# Fitting a minibinder to a Corynebacterium substrate-binding protein

Target, a Corynebacterium transporter substrate-binding domain-containing protein: MKLSPKRAVVAGSLSLATALGGCSALPKDADGSYERARGNTLVVGVSPHEPWTEVDPSTGEVTGSEARLVEGFADSIGAGVDWRVGPETELAQWMEDGDIDVAIGGLEADSPWTDQLALTRPYEKVEDDAGKTHKMVMGVGLGENKMLVELERYLSEEEH

Starting binder, 64 residues: DDEEEFEELIEKNSDKFLDSDGELNDEGIELYGLYRQLIQAAAFKNDKEYKKYYRKFKKWIEKQ

Co-folded model of the target and the binder:
Amino acid sequence: MKLSPKRAVVAGSLSLATALGGCSALPKDADGSYERARGNTLVVGVSPHEPWTEVDPSTGEVTGSEARLVEGFADSIGAGVDWRVGPETELAQWMEDGDIDVAIGGLEADSPWTDQLALTRPYEKVEDDAGKTHKMVMGVGLGENKMLVELERYLSEEEH
Amino acid sequence: DDEEEFEELIEKNSDKFLDSDGELNDEGIELYGLYRQLIQAAAFKNDKEYKKYYRKFKKWIEKQ
Repeated sequence: MKLSPKRAVVAGSLSLATALGGCSALPKDADGSYERARGNTLVVGVSPHEPWTEVDPSTGEVTGSEARLVEGFADSIGAGVDWRVGPETELAQWMEDGDIDVAIGGLEADSPWTDQLALTRPYEKVEDDAGKTHKMVMGVGLGENKMLVELERYLSEEEH
Repeated sequence: DDEEEFEELIEKNSDKFLDSDGELNDEGIELYGLYRQLIQAAAFKNDKEYKKYYRKFKKWIEKQ
């Protein structure tokens, strides 16, 4: 862990080797979104952002590379997908309210939603015509650590 | 890098954070989530959230 020295003021706290001992379980602040969705329904907030996500305004059909990935993830945990379409600001609010489990729509690692969404590690890097690298991520609820880990595991298995 | 340091912590404490298949158990998952929140807060200069999650992490260490 590469924490700055001025943010790690407790002696020995940066040495995670001292974390041994008869510890209690870490505090959980998750709402259990993974366990609720597994075998049931994964509620996915989606904002249109081609080519990652596309939403047909006449039918509501959701497509794109990220739609396929999250559908594969849902299938891997035995869940159906329930889409909720809106702009990024609504995704962040819905996640904060507990209304969605996963947020997609061309989100990037430098997204301004980090106090409302837990962003995955980048699952893909894309360079635009100007040579800028875009690090693509998805979002889950803050503290939904099982969902985060399982989604990241799935995305890692699907990248080459 | 940060992933390497996290993995070293898990390996040194595998009986606490890994199941029999070598995957993160419940405690390991929560530690990972806390670690990710610290990284996000630091990357986006959100000092309030960083101190919040660092305090949680520190309290966990002190209980060990």

The binder's second helix lies across a target helix spanning Asn145 to Arg153 and a target loop spanning Ala109 to Arg121. All structures and binding outcomes here are computed, with nothing measured in a laboratory. Each candidate is built on the current lead, initially the starting binder, and compared with it.

## The central helix and its neighbours

Is predicted binding better after F44T and N46R, or not? Not better; it is about unchanged, so the current lead stays. Binder Phe44 rests against target Ala109, Asp110, Ser111 and Thr114, while binder Asn46 grazes target Asp115. The candidate cannot be placed reliably, leaving its new contacts unknown.

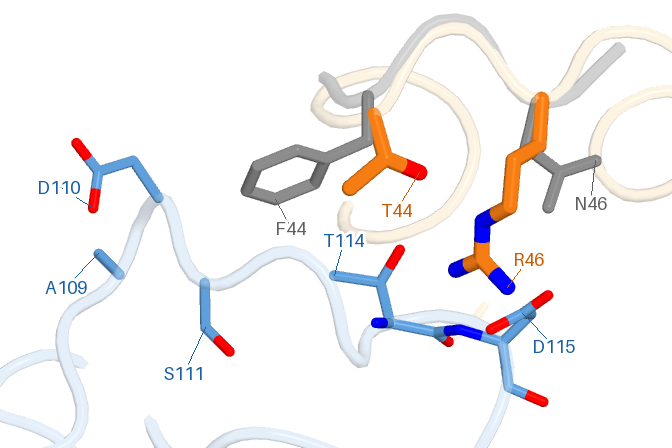
F44T and N46R on the earlier pose near target Asp110, Thr114 and Asp115, with old side chains gray, new ones orange and target residues blue. Only one of the repeated predictions is pictured each time, with dashes for its possible hydrogen bonds; only those that persist from model to model count as bonds in the text.

True or false: with E5Q and Y50F, predicted binding falls below the current lead's. False; it is about as good, and neither change is kept. Gln5, in the binder's first helix, gains only a glancing contact with target Ala11 as the pose shifts. Position 50, in its third helix, has no steady partner either way.

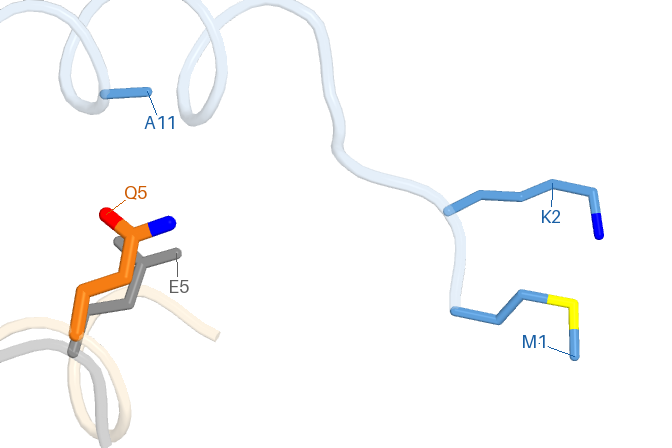
E5Q near target Met1, Lys2 and Ala11.

Good or bad for modelled binding: R36Y, Q40H and F57L? Bad, and they are dropped. Binder Arg36 hydrogen-bonds to the backbone of target Leu119, binder Gln40 to that of Leu117 and Leu119, and binder Phe57 meets target Leu16. Rigid rings at 36 and 40 may not reproduce those bonds, but the new pose is uncertain and no change is isolated.

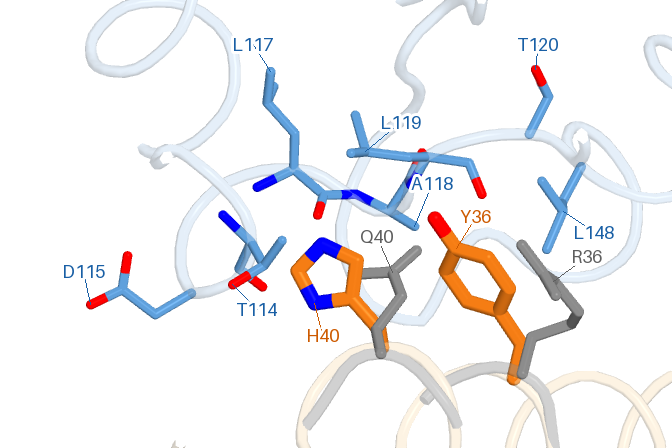
R36Y and Q40H on the earlier pose near target Leu117, Leu119 and Leu148.

Is binding expected to improve after Y35D and Y50F? No, it worsens, and the current lead stands. Neither binder tyrosine has a steady target contact, and the candidate's placement is unresolved. Since Y50F is tolerated alongside E5Q, suspicion falls on Asp35, a poor helix former placed in the central helix.

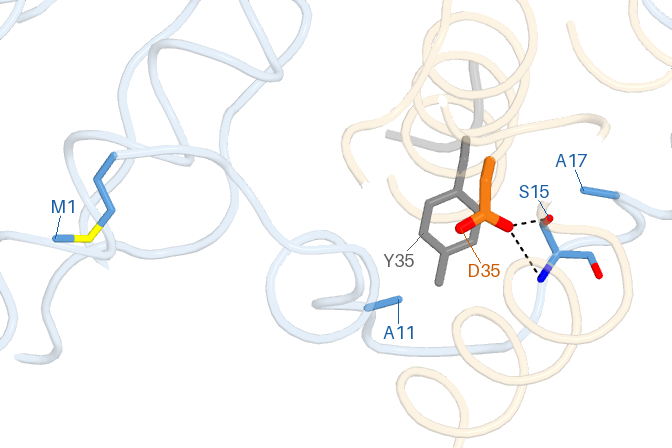
Y35D with target Met1, Ala11, Ser15 and Ala17.

True or false: E3F and G33H weaken predicted binding. True, so both are discarded. Phenylalanine cannot keep the salt bridge from binder loop residue Glu3 to target Arg121. Histidine may also crowd the spot where binder Gly33 brushes target Asn145. Without a dependable pose, both explanations remain inferences.

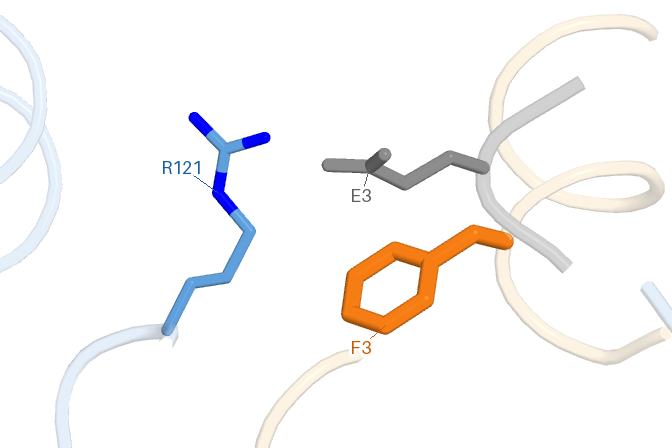
E3F on the earlier pose beside target Arg121.

Good or bad for predicted binding: E30D and W60F? Good, and this candidate becomes the current lead. In a shifted pose, the shorter binder Asp30 gives up packing against target Leu26, Lys28 and Asn145. It keeps the hydrogen bond to Asn145 and stays near the target's like-charged Asp29. Binder Phe60 only skims target Leu26, where tryptophan rests more fully. Smaller side chains may let the binder settle better, though the contacts do not establish why.

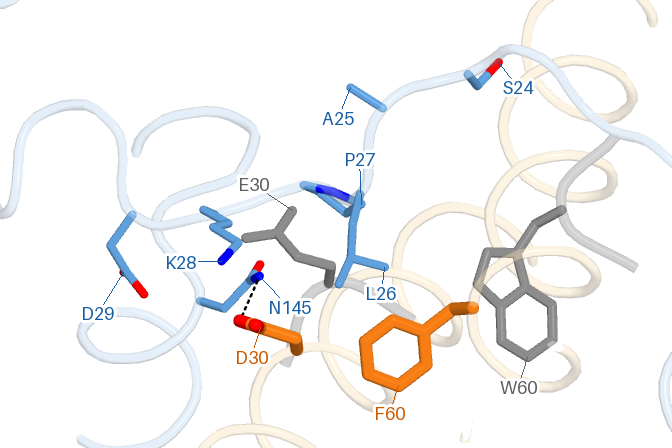
E30D and W60F near target Leu26, Lys28, Asp29 and Asn145.

## Along the target loop

Is computed binding better after R36A and K58S, or not? It is worse, and neither is kept. In the current lead, binder Arg36 hydrogen-bonds to the target's Thr120 backbone, lies against its Arg121 and Leu148, and forms a salt bridge with its Glu152. Alanine lacks that reach and charge. Binder Lys58 has no steady partner, so R36A is the likelier cause, although the new pose is uncertain.

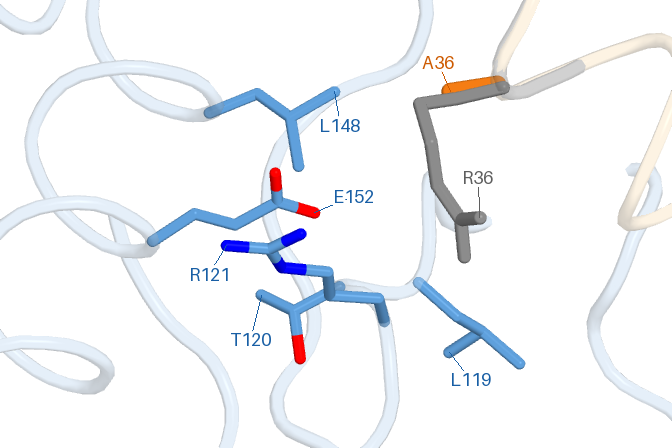
R36A on the earlier pose near target Thr120, Arg121, Leu148 and Glu152.

True or false: with A43E, the binder is predicted to bind less well. False; it is predicted to bind far better and becomes the current lead. Binder Ala43, near the end of the central helix, makes no steady contact. Glutamate reaches target Ala109 and forms a salt bridge with target Lys135. The pose shifts and binder Gln40 leaves target Thr114, but the new charge pair probably explains this lone change's benefit.

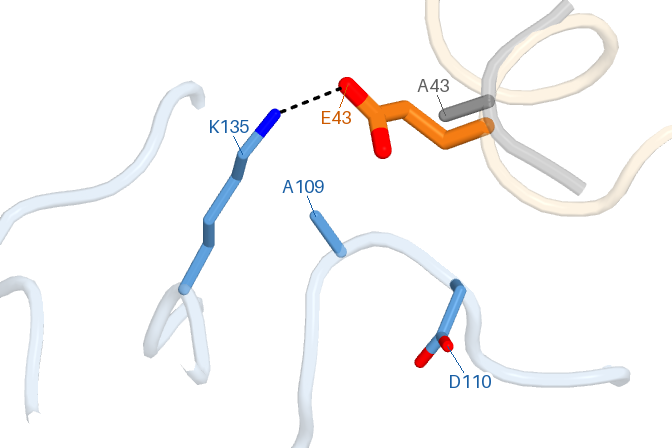
A43E near target Ala109, Asp110 and Lys135, with the old binder overlaid on the new pose.

Good or bad for modelled binding: L9F and E43P? Very bad, and both are rejected. Binder position 9 has no steady contact before or after. Pro43 loses the bridge to target Lys135 and may distort the helix, while binder Phe44 leaves target Ser111, Pro112 and Thr114. New contacts from binder Leu34 to target Leu26, and binder Arg36 to the target's Leu119 backbone, apparently fail to compensate.

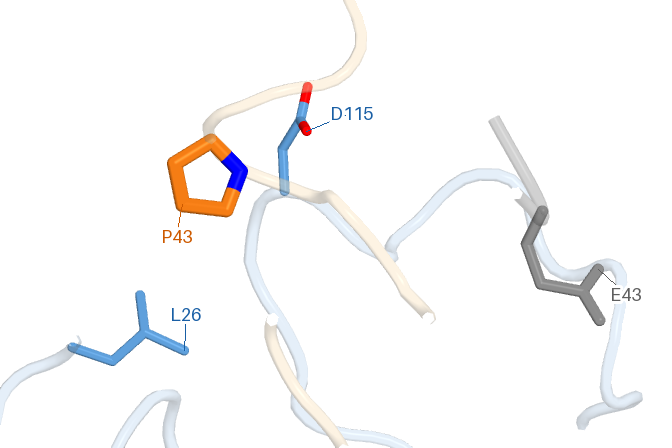
E43P with target Leu26 and Asp115, shown in the new pose.

Is predicted binding better after E43W and F44W? No, it is far worse, so the current lead stays. Binder Trp43 leans on target Asp110 instead of pairing with Lys135. Binder Trp44 retains the loop packing and adds a hydrogen bond to the target's Ser111 backbone, and binder Gln40 regains target Thr114. Added bulk seems a poor substitute for the salt bridge.

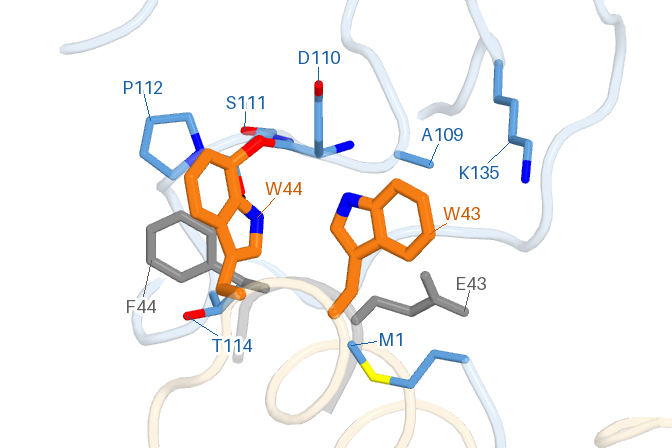
E43W and F44W near target Asp110, Ser111, Pro112 and Lys135.

True or false: D2N and L34M reduce expected binding. True, and they are set aside. The binder's Asp2 grazes target Ala8, whereas Asn2 has no steady partner, and neither does binder position 34 in either form. The binder adopts a different pose, but these sparse contacts do not explain the loss.

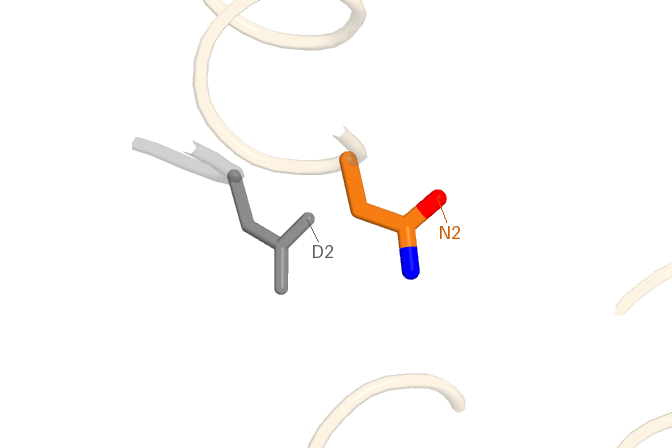
D2N, with no target residue close enough to draw.

Good or bad for computed binding: F44A and N46D? Good, making this candidate the current lead. Binder Ala44 only brushes the target loop that phenylalanine covers, while Asp46, in the adjoining binder loop, preserves a hydrogen bond to target Thr114. The pose shifts, separating binder Glu49 from target Asp115. Reduced repulsion may help, but neither change can take sole credit.

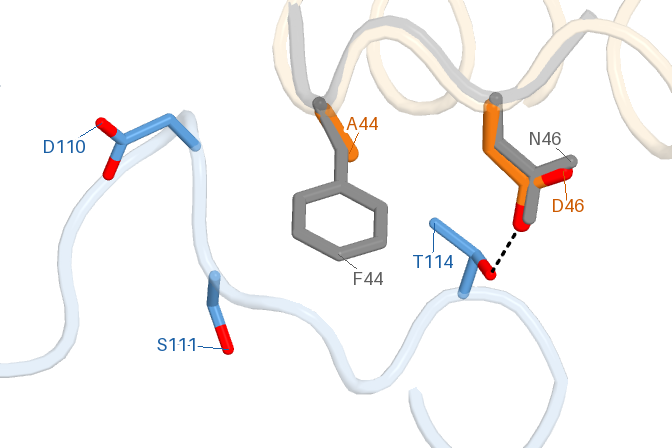
F44A and N46D near target Asp110, Ser111 and Thr114.

## The target helix and the interface edges

Is modelled binding better after I29F, R36A and A42S, or not? It is far worse, and all are dropped. Binder Phe29 keeps isoleucine's packing against target Asn145, Lys146 and Val149 and adds a backbone hydrogen bond to Asn145, while binder Asp30 loses its own bond there. Binder position 42 stays unengaged. Binder Ala36 merely grazes target Leu148, without arginine's bonds to target Thr120 and Glu152. This again implicates R36A without isolating it.

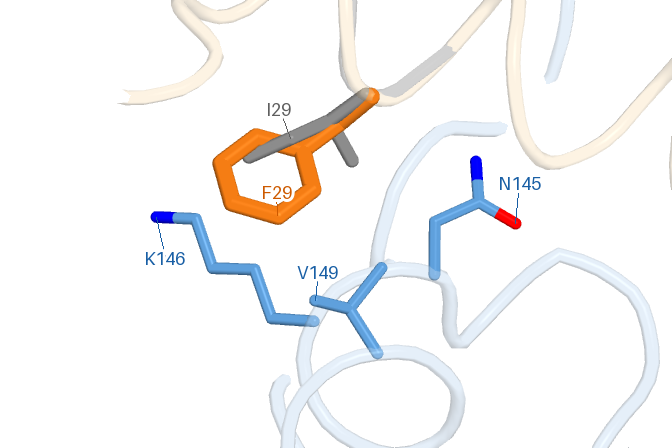
I29F beside target Asn145, Lys146 and Val149.

True or false: A41S and F57L leave predicted binding weaker than the current lead's. False; it is about equal, and the lead is retained. Despite a shifted pose, binder position 41 skims target Thr114 with either side chain. Binder position 57 now lacks a steady partner before and after, so there seems little to lose.

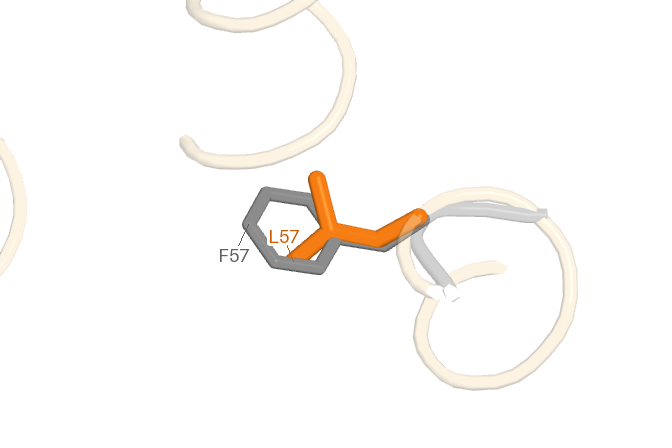
F57L, with no target residue within drawing distance.

Good or bad for expected binding: D1S, E49A and Y54T? Good, and all pass into the current lead. Binder Ser1 gains light contact with target Met1 and Lys2. In the binder's third helix, Ala49 still grazes target Thr114 but no longer Asp115, and position 54 remains without a steady partner. Removing an acid near target Asp115 could help, but the pose shifts and the contributions cannot be separated.

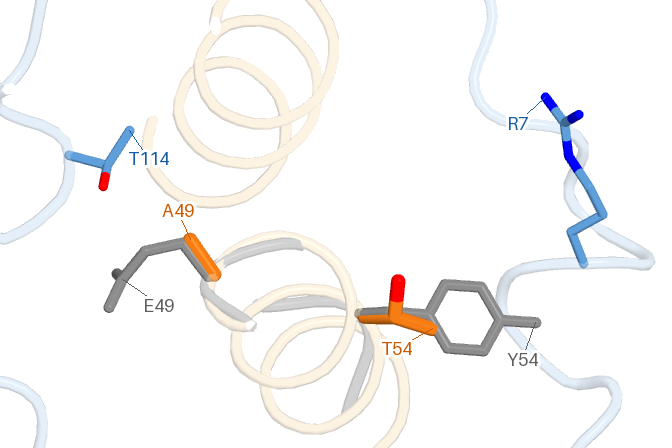
E49A and Y54T with target Arg7 and Thr114.

Is predicted binding better after E62A? It is essentially unchanged, so the change is not adopted. The binder's third helix loses a faint contact with target Ser13 as the pose shifts, suggesting that this contact matters little.

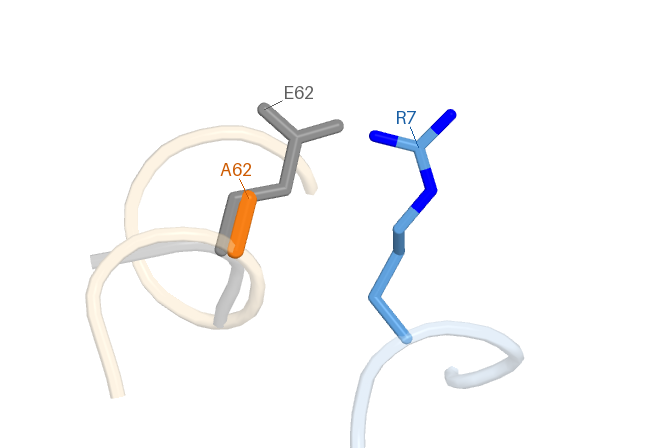
E62A with target Arg7.

True or false: R55K weakens modelled binding. False; it stays about level, and the current lead remains. The pose shifts, but both side chains keep a positive charge on the binder's third helix and neither steadily engages the target.

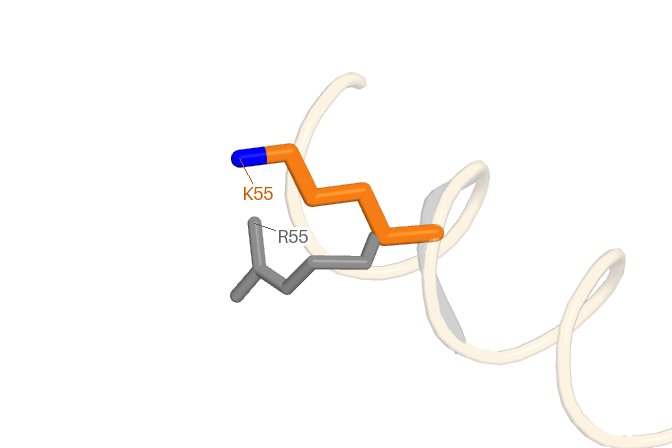
R55K, with no target residue near enough to show.

## The whole interface

The best design overall is: SDEEEFEELIEKNSDKFLDSDGELNDEGIDLYGLYRQLIQAAEAKDDKAYKKYTRKFKKFIEKQ

It carries D1S, E30D, A43E, F44A, N46D, E49A, Y54T and W60F. Its interface is confidently modelled, and it is predicted to bind far better than the starting binder.

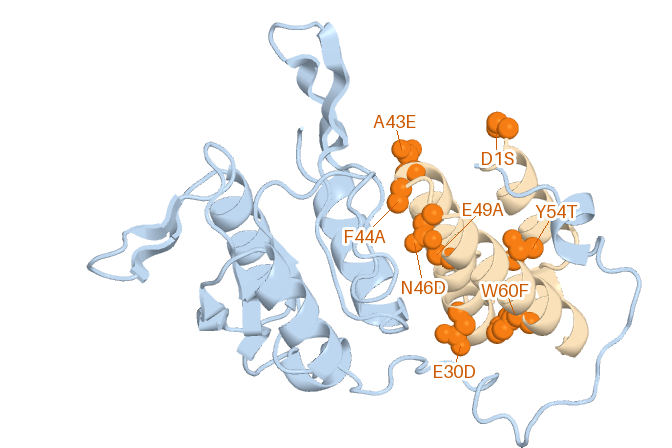
The final complex, with the target pale blue, the binder pale orange and changed side chains as orange spheres.

The predictions favor a central helix bearing long polar side chains: Glu43 to pair with target Lys135, Arg36 to reach target Glu152 and the Thr120 backbone, and Gln40 to bond to the target backbone at Leu117 and Leu119. Only Glu43's benefit is isolated. Binder Ile29 and Tyr32 supply packing against the target helix, while short acids at binder positions 30 and 46 hydrogen-bond to target Asn145 and Thr114. Binder position 44 needs no large ring.

Around the rim, the final model pairs binder Asp2, Glu3, Glu23 and Lys52 with target Arg7, Arg121, Arg153 and Asp115, respectively. Binder Tyr35, Leu38 and Phe57 gather around target Leu3.

The predictions disfavor candidates that replace binder Arg36 or put proline or tryptophan at 43. More tentatively, they argue against aspartate at 35 and against removing the acids at 2 and 3. They favor preserving matched charges and backbone hydrogen bonds over adding aromatic bulk.